Designing a minibinder against an Aliivibrio DUF3833 domain-containing protein

The target sequence is MKRLSLLLLSLFLFGCSSQDISDYEEASPTFSMKTFFEGDLKAEGIVKDFSGTVIRTFVVDLQAQWNGSTLTLDEQFLFNDGEEQDRTWIIKDLGNNSYTGTAGDILDTAYGKSAGNALNWQYSMILKVDDSHYEVEFDDWIYQISDSVVINQTEIYKWGIQVGEVVLVIRK

The starting design, a 69-residue minibinder, is SKEEKQQAMVDLYEALIALTKEMIREEKEAGGEDSEEIIRLLNFLLFPFKELLPIFQNPDKFLNAAMSQ

Predicted starting complex, target first:
Amino acid sequence: MKRLSLLLLSLFLFGCSSQDISDYEEASPTFSMKTFFEGDLKAEGIVKDFSGTVIRTFVVDLQAQWNGSTLTLDEQFLFNDGEEQDRTWIIKDLGNNSYTGTAGDILDTAYGKSAGNALNWQYSMILKVDDSHYEVEFDDWIYQISDSVVINQTEIYKWGIQVGEVVLVIRK
Amino acid sequence: SKEEKQQAMVDLYEALIALTKEMIREEKEAGGEDSEEIIRLLNFLLFPFKELLPIFQNPDKFLNAAMSQ
């Protein structure tokens, strides 16, 4: 019993969330998905592991095209080791500062909300590592800095434990 | 340092796995009234520990997979 109680207590140390989208309702400049993500964009970013160490850097070319309320966002990544990856997001503007998104092999539809200068996405992905599969969760934040610049900061979790972080600047 | 932090996390989850397995073994040997429920709870805790250990053993591999999907 005492050892079981200690195991259960250790789980409480890993489940804290610190920000909510409503915290940004009064923040400026106002983020607009349709205004910012239109045309050709570029991004530069870093990947950090759980310790805060940068393990990879990358650049991205992005092409954003709207058809009605649907955005197609094509991304071409180039990493510092020469690896190239492509990703396409299909994003639907549901109105009322709400969005859905799909891309690649994400497990479920990403659900997004915006307020003030911020946008938050939440989604899961199944990673294949060697012969095993691992479901990880992404808490993905975008902050409008100026008319032409956003910061995108994503935390990656497994069982509530942060295992990595991606930070990038996206420029129009 | 990164290596010290990584080794600490590996050691933690290895110890949690070993402790949980030992508690399961002890509960099976004792065979008390609530043993099956306790063993189910212990196995439920063991699964996350086993999934987290390989991530801390090779964090770069997991994060590279996240960026490649």

All structures here are predicted, and each effect comes from comparing computed interfaces, so nothing has been measured.

In the binder, L16 grazes target L7, F49 rests on it, F47 meets target W159, and F56 covers target F50 and I161. Is L16E/F47Y/F49R/F56D predicted to enhance affinity, reduce it or leave it unchanged?

It is predicted to reduce it sharply, and no reliable binding pose emerges. Putting charges against nonpolar surfaces is a plausible cause, though no single replacement can be blamed.

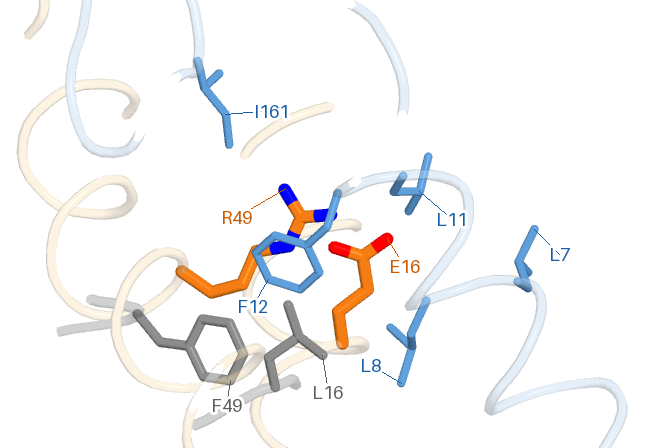
Binder F49R and L16E near target L7, L11 and I161, with old side chains gray, new ones orange and target residues blue. Only one of the repeated predictions is pictured each time, with dashes for its possible hydrogen bonds; only those that persist from model to model count as bonds in the text.

Binder K2, in helix 1, forms a salt bridge with target D49 and touches T53, while binder L63, in helix 3, nestles against target V47, D49, I55 and G164. Would K2R/L63E be expected to disrupt binding?

Yes, severely. R2 keeps the lysine's contacts, but E63 loses target V47 and G164. The likely trouble is a carboxylate placed in a largely nonpolar site beside the acidic D49.

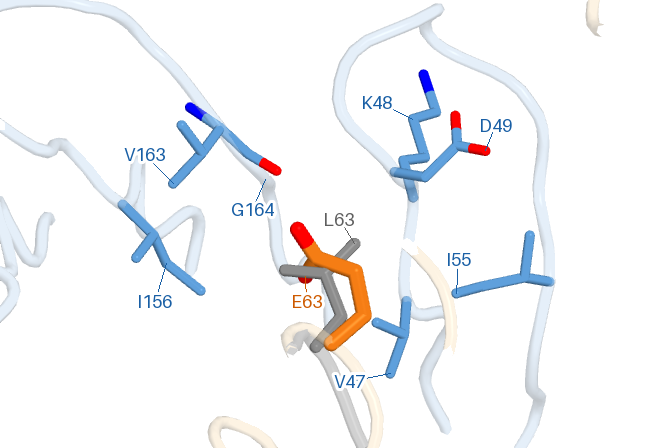
Binder L63E with target V47, D49, I55 and G164.

Binder L16 and L41 lie by target L7 and L4 respectively. In helix 3, F62 contacts target V129 and Y134, and A66 contacts target L127. Would L16F/L41M/F62M/A66I be a step backward in predicted binding?

Yes, a long one, leaving no dependable pose. All the new side chains are hydrophobic, which suggests that shape matters as well as greasiness, but the culprit is unclear.

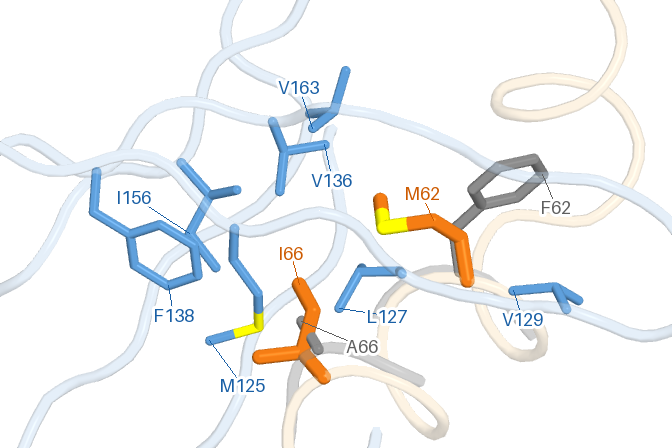
Binder A66I and F62M among target L127, V129 and F138.

Binder Q6 lies against target F50, and binder A66 against target L127. Relative to the best design so far, would Q6F/A66H be expected to raise or lower binding?

Lower it greatly, most likely. The complex cannot be modelled with confidence. A polar histidine ring may suit the surface around L127 poorly, although the phenylalanine could also be responsible.

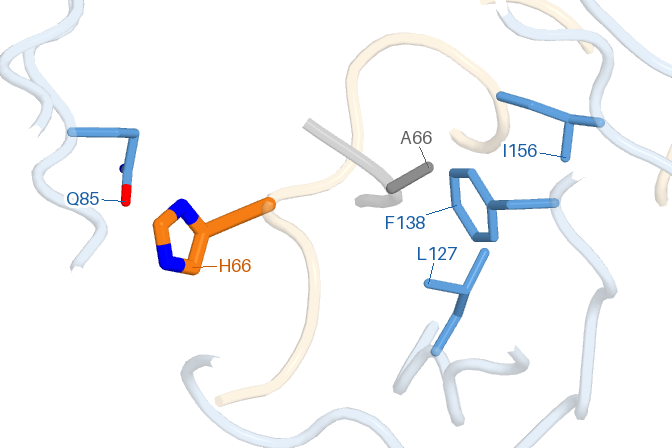
Binder A66H, overlaid on the earlier design, with target L127, F138 and I156.

Binder P48, in helix 2, sits on target W159, and binder N64 leans on target R56. How might P48Y/N64W affect recognition of the target?

Predicted recognition suffers badly, and the binder's placement becomes uncertain. Either large aromatic ring might crowd its site, but there are no trustworthy contacts to check.

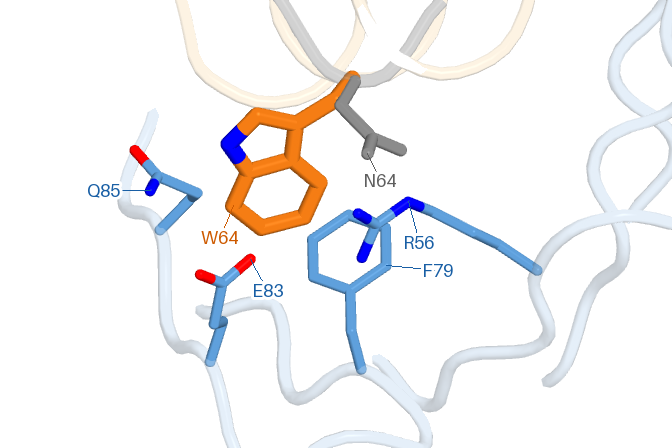
Binder N64W beside target R56, F79 and E83.

Does K2R/P48M, which alters the binder's contacts with target D49 and T53 and with target W159, reduce predicted binding?

No, it increases it, and this variant becomes the best design so far. R2 preserves the salt bridge, M48 stays on W159, and binder F44 now joins it there, although contacts with target L11 and E83 drop away. Methionine may fit the tryptophan better and regularise the helix, but the credit cannot be divided. The result does point to L63E as the cause of the earlier loss with K2R/L63E.

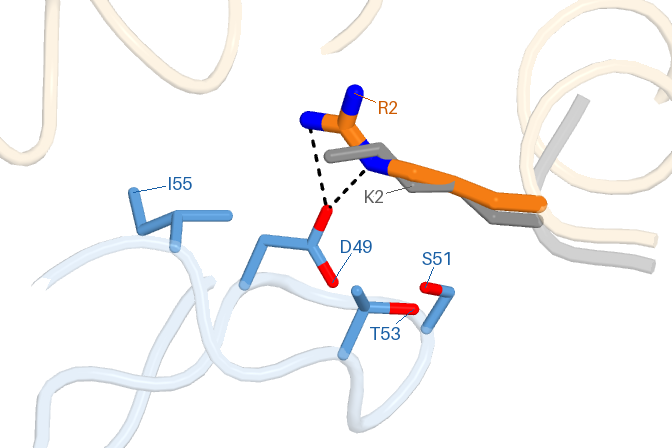
Binder K2R near target D49, S51 and T53.

Binder A8 has no consistent partner, and binder A65 only brushes target L127, K128 and V129. How should A8K/A65K be categorised by predicted affinity?

As roughly neutral, so it is not carried forward. K8 still finds no lasting contact, while K65 reaches target V129. Both positions probably have enough room and solvent exposure to tolerate lysine.

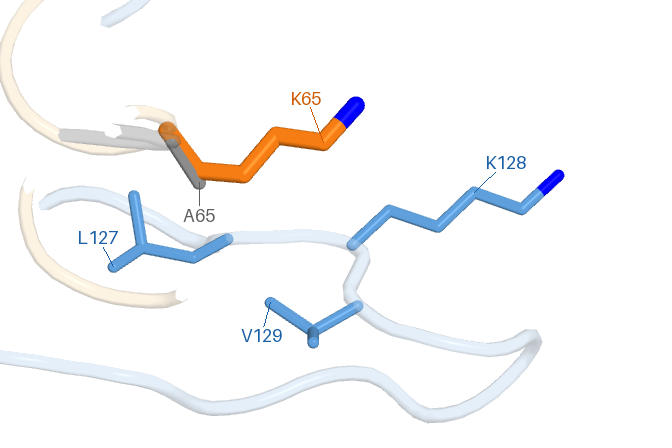
Binder A65K alongside target L127, K128 and V129.

Binder L45 touches target L7, and binder I55 touches target K158 and V163. Binder D60 is close to the like-charged target D49, and N64 to target R56. Would L45W/I55E/D60Y/N64W disrupt modelled binding?

Yes, drastically, with no credible pose. Glutamate removes a hydrophobic contact, and the aromatics add considerable bulk. N64W has now appeared in two such variants, which makes it suspect without isolating it.

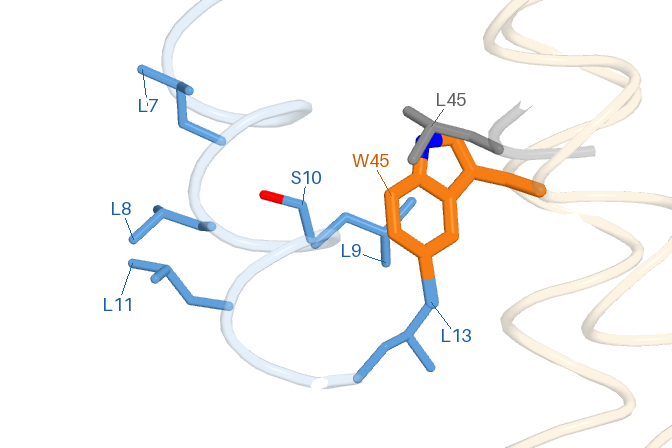
Binder L45W by target L7, L8 and L11.

Binder L42 lightly touches target L4 and L7, while binder A66 rests on target L127. Would L42K/A66W be a predicted setback?

Yes, a major one, and again the pose is unresolved. Tryptophan may be too large for position 66, or lysine may be unwelcome beside the target's leucines.

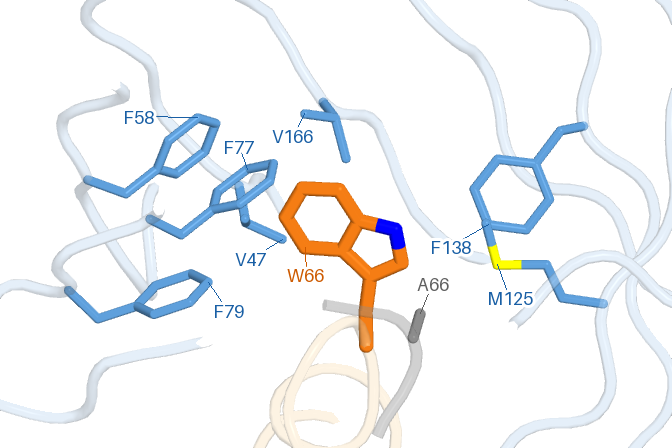
Binder A66W with target F58, F77, M125 and F138.

Binder Q6 contacts target F50, and L16 skims target L7 and S10. Binder A65 skirts target L127 to V129, and A66 meets L127. Would Q6I/L16K/A65K/A66V be expected to raise or lower binding?

Raise it, most likely, and all four replacements are carried forward. I6 stays on target F50, K16 has no steady partner, and K65 lies on target L127. V66 keeps L127 and also reaches target F138 and I156, while some contacts with target R3 and L7 lapse. Valine may fill a small hollow that isoleucine, histidine and tryptophan overfill, though none was tested alone.

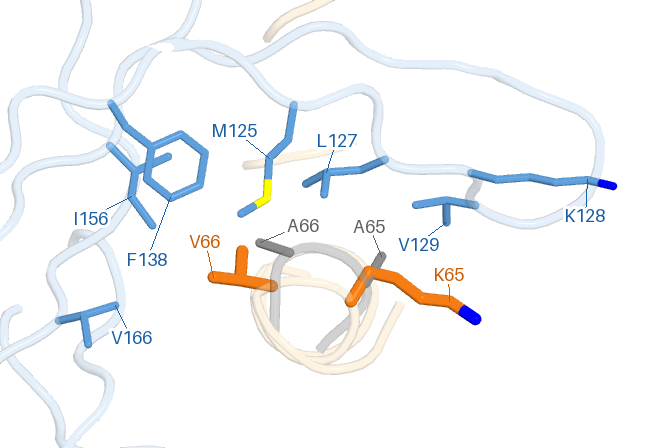
Binder A66V and A65K against target L127, F138 and I156.

Binder P54, in helix 2, lies on target Y134, and binder D60 sits near the negative charge of target D49. What would P54A/D60E do to recognition?

Predicted recognition improves, giving a new best design so far. A54 hardly touches Y134, but binder E51 now leans on that ring. E60 settles against target I55, and binder N64 gains a backbone hydrogen bond to target R56. Removing proline may steady the helix, and the longer glutamate may carry its charge away from D49.

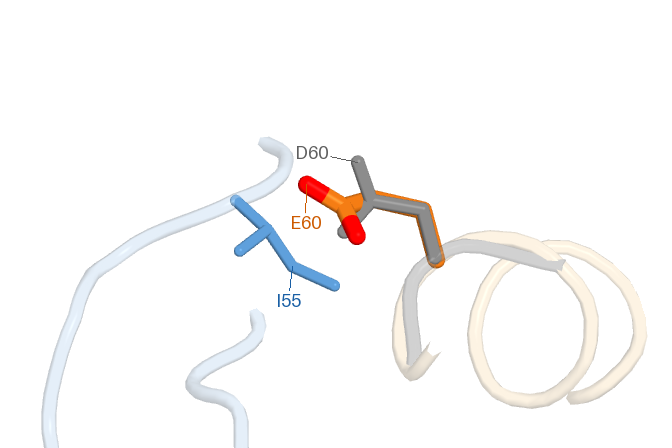
Binder D60E next to target I55.

Binder F44 contacts target W159, and binder L52 fits among target K158, W159 and I161. Does F44I/L52F reduce predicted binding?

Yes, it does, and the variant is set aside. I44 no longer holds W159. F52 keeps the leucine's partners, but binder E51 loses its hydrogen bond to W159 and binder F56 leaves target I161. The shorter I44 probably lacks reach, and F52 may push its neighbours aside.

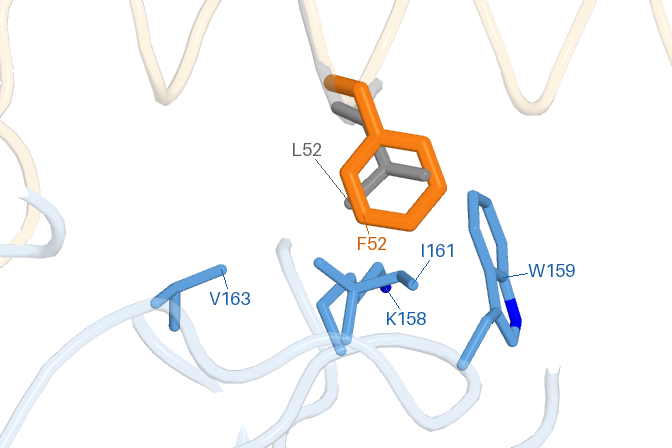
Binder L52F among target K158, W159 and I161.

Binder K21 makes no regular contact, and binder M48 rests on target W159. Is K21Q/M48A predicted to be affinity-enhancing, affinity-reducing or neutral?

About neutral, so the best design so far stands. Q21 remains free, while A48 still touches W159 and also meets target L13. A long side chain seems unnecessary here, hinting that any earlier benefit of P48M came from removing proline.

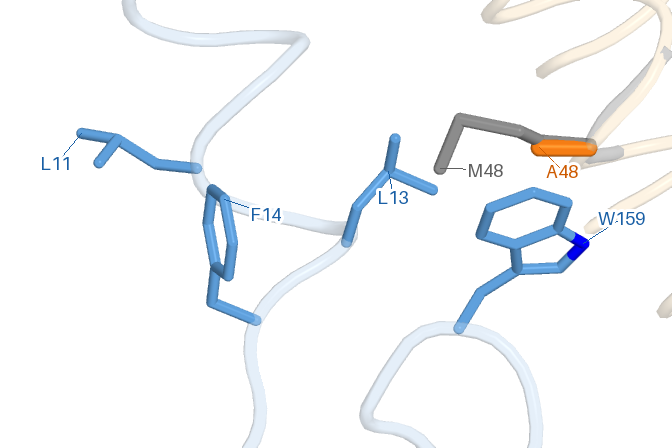
Binder M48A near target L13 and W159.

Binder F44 lies against target W159, and binder L63 against target D49, I55 and G164. Would F44Y/L63A be expected to disrupt binding?

Yes, predicted binding weakens. Y44 retains W159, but A63 falls short of G164, and binder F62 shifts from target V129 toward L127 and V136. Together with L63E, this suggests that position 63 needs a sizeable nonpolar side chain, although the tyrosine may contribute.

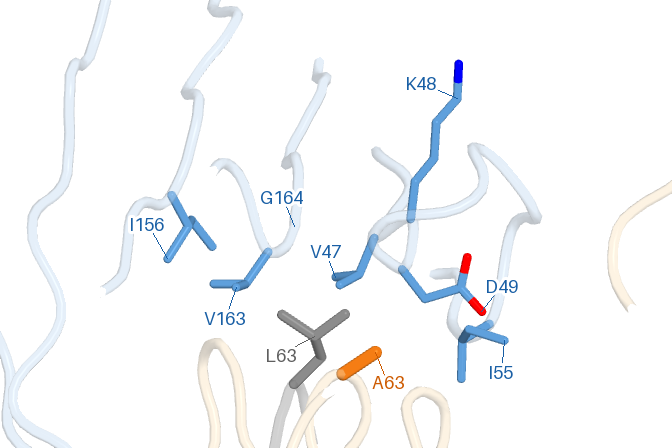
Binder L63A with target D49, I55 and G164.

Binder R2 forms a salt bridge with target D49 and touches T53, while binder K5 hydrogen bonds to the backbone of target S51. Would R2H/K5Y be a step backward in the predictions?

Yes, modelled binding worsens. H2 trades the salt bridge for hydrogen bonds to target S51 and T53, and Y5 touches S51 without the backbone bond. This acidic loop appears to prefer long, positively charged partners.

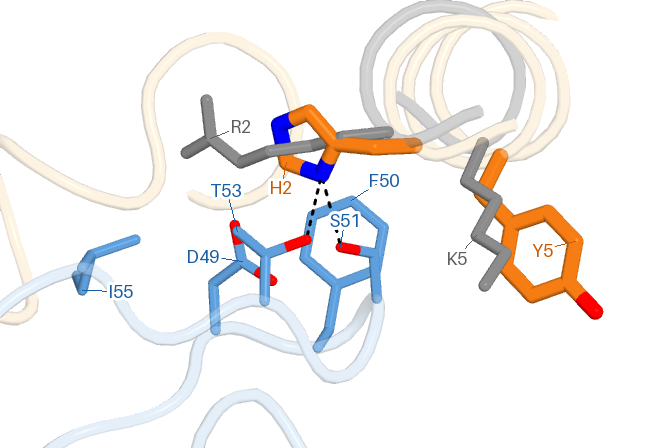
Binder R2H and K5Y around target D49, S51 and T53.

Binder E51 forms a salt bridge with target K158, hydrogen bonds to W159 and touches Y134. Binder E60 rests on target I55. Would E51W/E60L be expected to raise or lower binding?

Lower it, and by a wide margin. W51 lies against target H133, Y134 and W159 but loses the salt bridge and hydrogen bond, and binder F44 comes off W159. L60 keeps its predecessor's contact, so the missing polar interactions at position 51 are the likelier explanation.

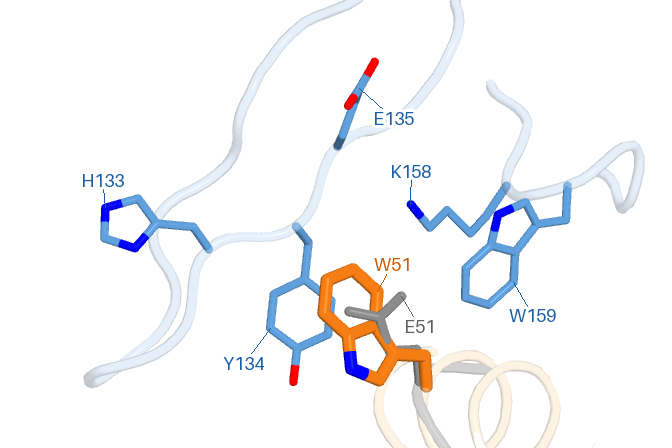
Binder E51W among target H133, Y134, K158 and W159.

Binder L41 covers target L4 and L8, M48 meets target W159, P59 sits on target D49 and F50, and K65 lies on target L127. How would L41A/M48Q/P59I/K65A affect recognition?

Predicted recognition suffers, and the variant is not kept. A41 loses both leucines, Q48 stays on W159, I59 moves over to target V163, and A65 only grazes its neighbours. Lost packing at positions 41 and 59 is a reasonable explanation, but the effects cannot be separated.

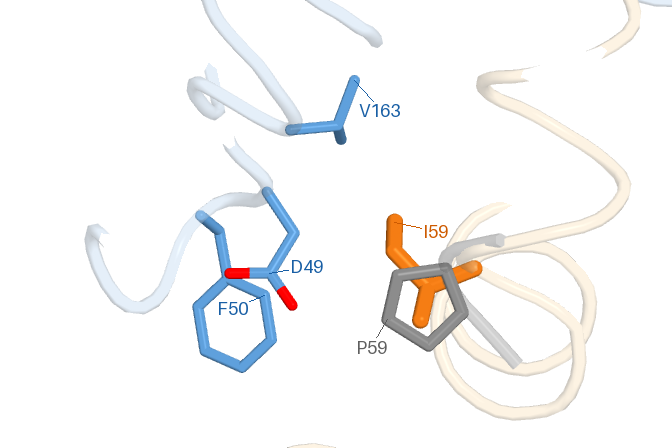
Binder P59I with target D49, F50 and V163.

The best design overall carries K2R/Q6I/L16K/P48M/P54A/D60E/A65K/A66V. It has a confidently modelled interface and is predicted to bind far better than the start.

Its sequence is SREEKIQAMVDLYEAKIALTKEMIREEKEAGGEDSEEIIRLLNFLLFMFKELLAIFQNPEKFLNKVMSQ

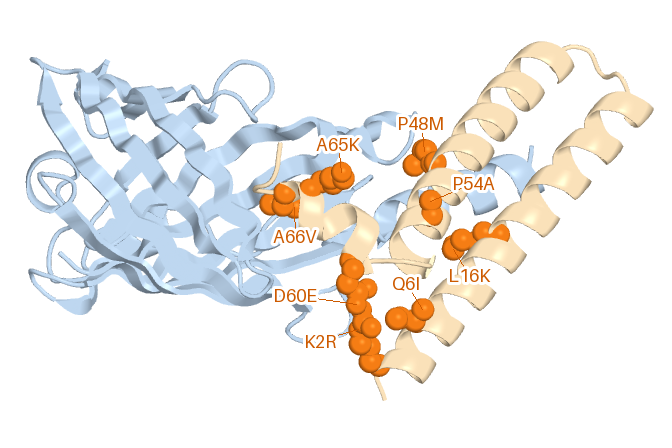
The final complex, with the target pale blue, the binder pale orange and side chains that differ from the start as orange spheres.

For this target, the predictions favor well-fitted hydrophobic packing supported by specific charge pairs. Binder I6, M9, F56 and P59 surround target F50. Binder F44, F47, M48 and L52 gather around target W159, and L41 and L45 cover the leucines of the target's N-terminal helix. Along the target's strands, the predictions favor nonpolar I55, F62, L63 and M67 in the binder, with a small valine at 66 facing target F138 and I156.

The preferred polar partners are arginine or lysine at binder position 2 for target D49, lysine at 5 for the backbone of target S51, and glutamate at 51 for target K158 and W159. Methionine or alanine at 48, alanine at 54 and glutamate at 60 also belong to the strongest predicted designs. Since replacements were always tested together, these preferences are inferences. They argue against acids at binder positions 55, 56 and 63, shrinking L41 or L63, and bulky rings at 51, 64 or 66.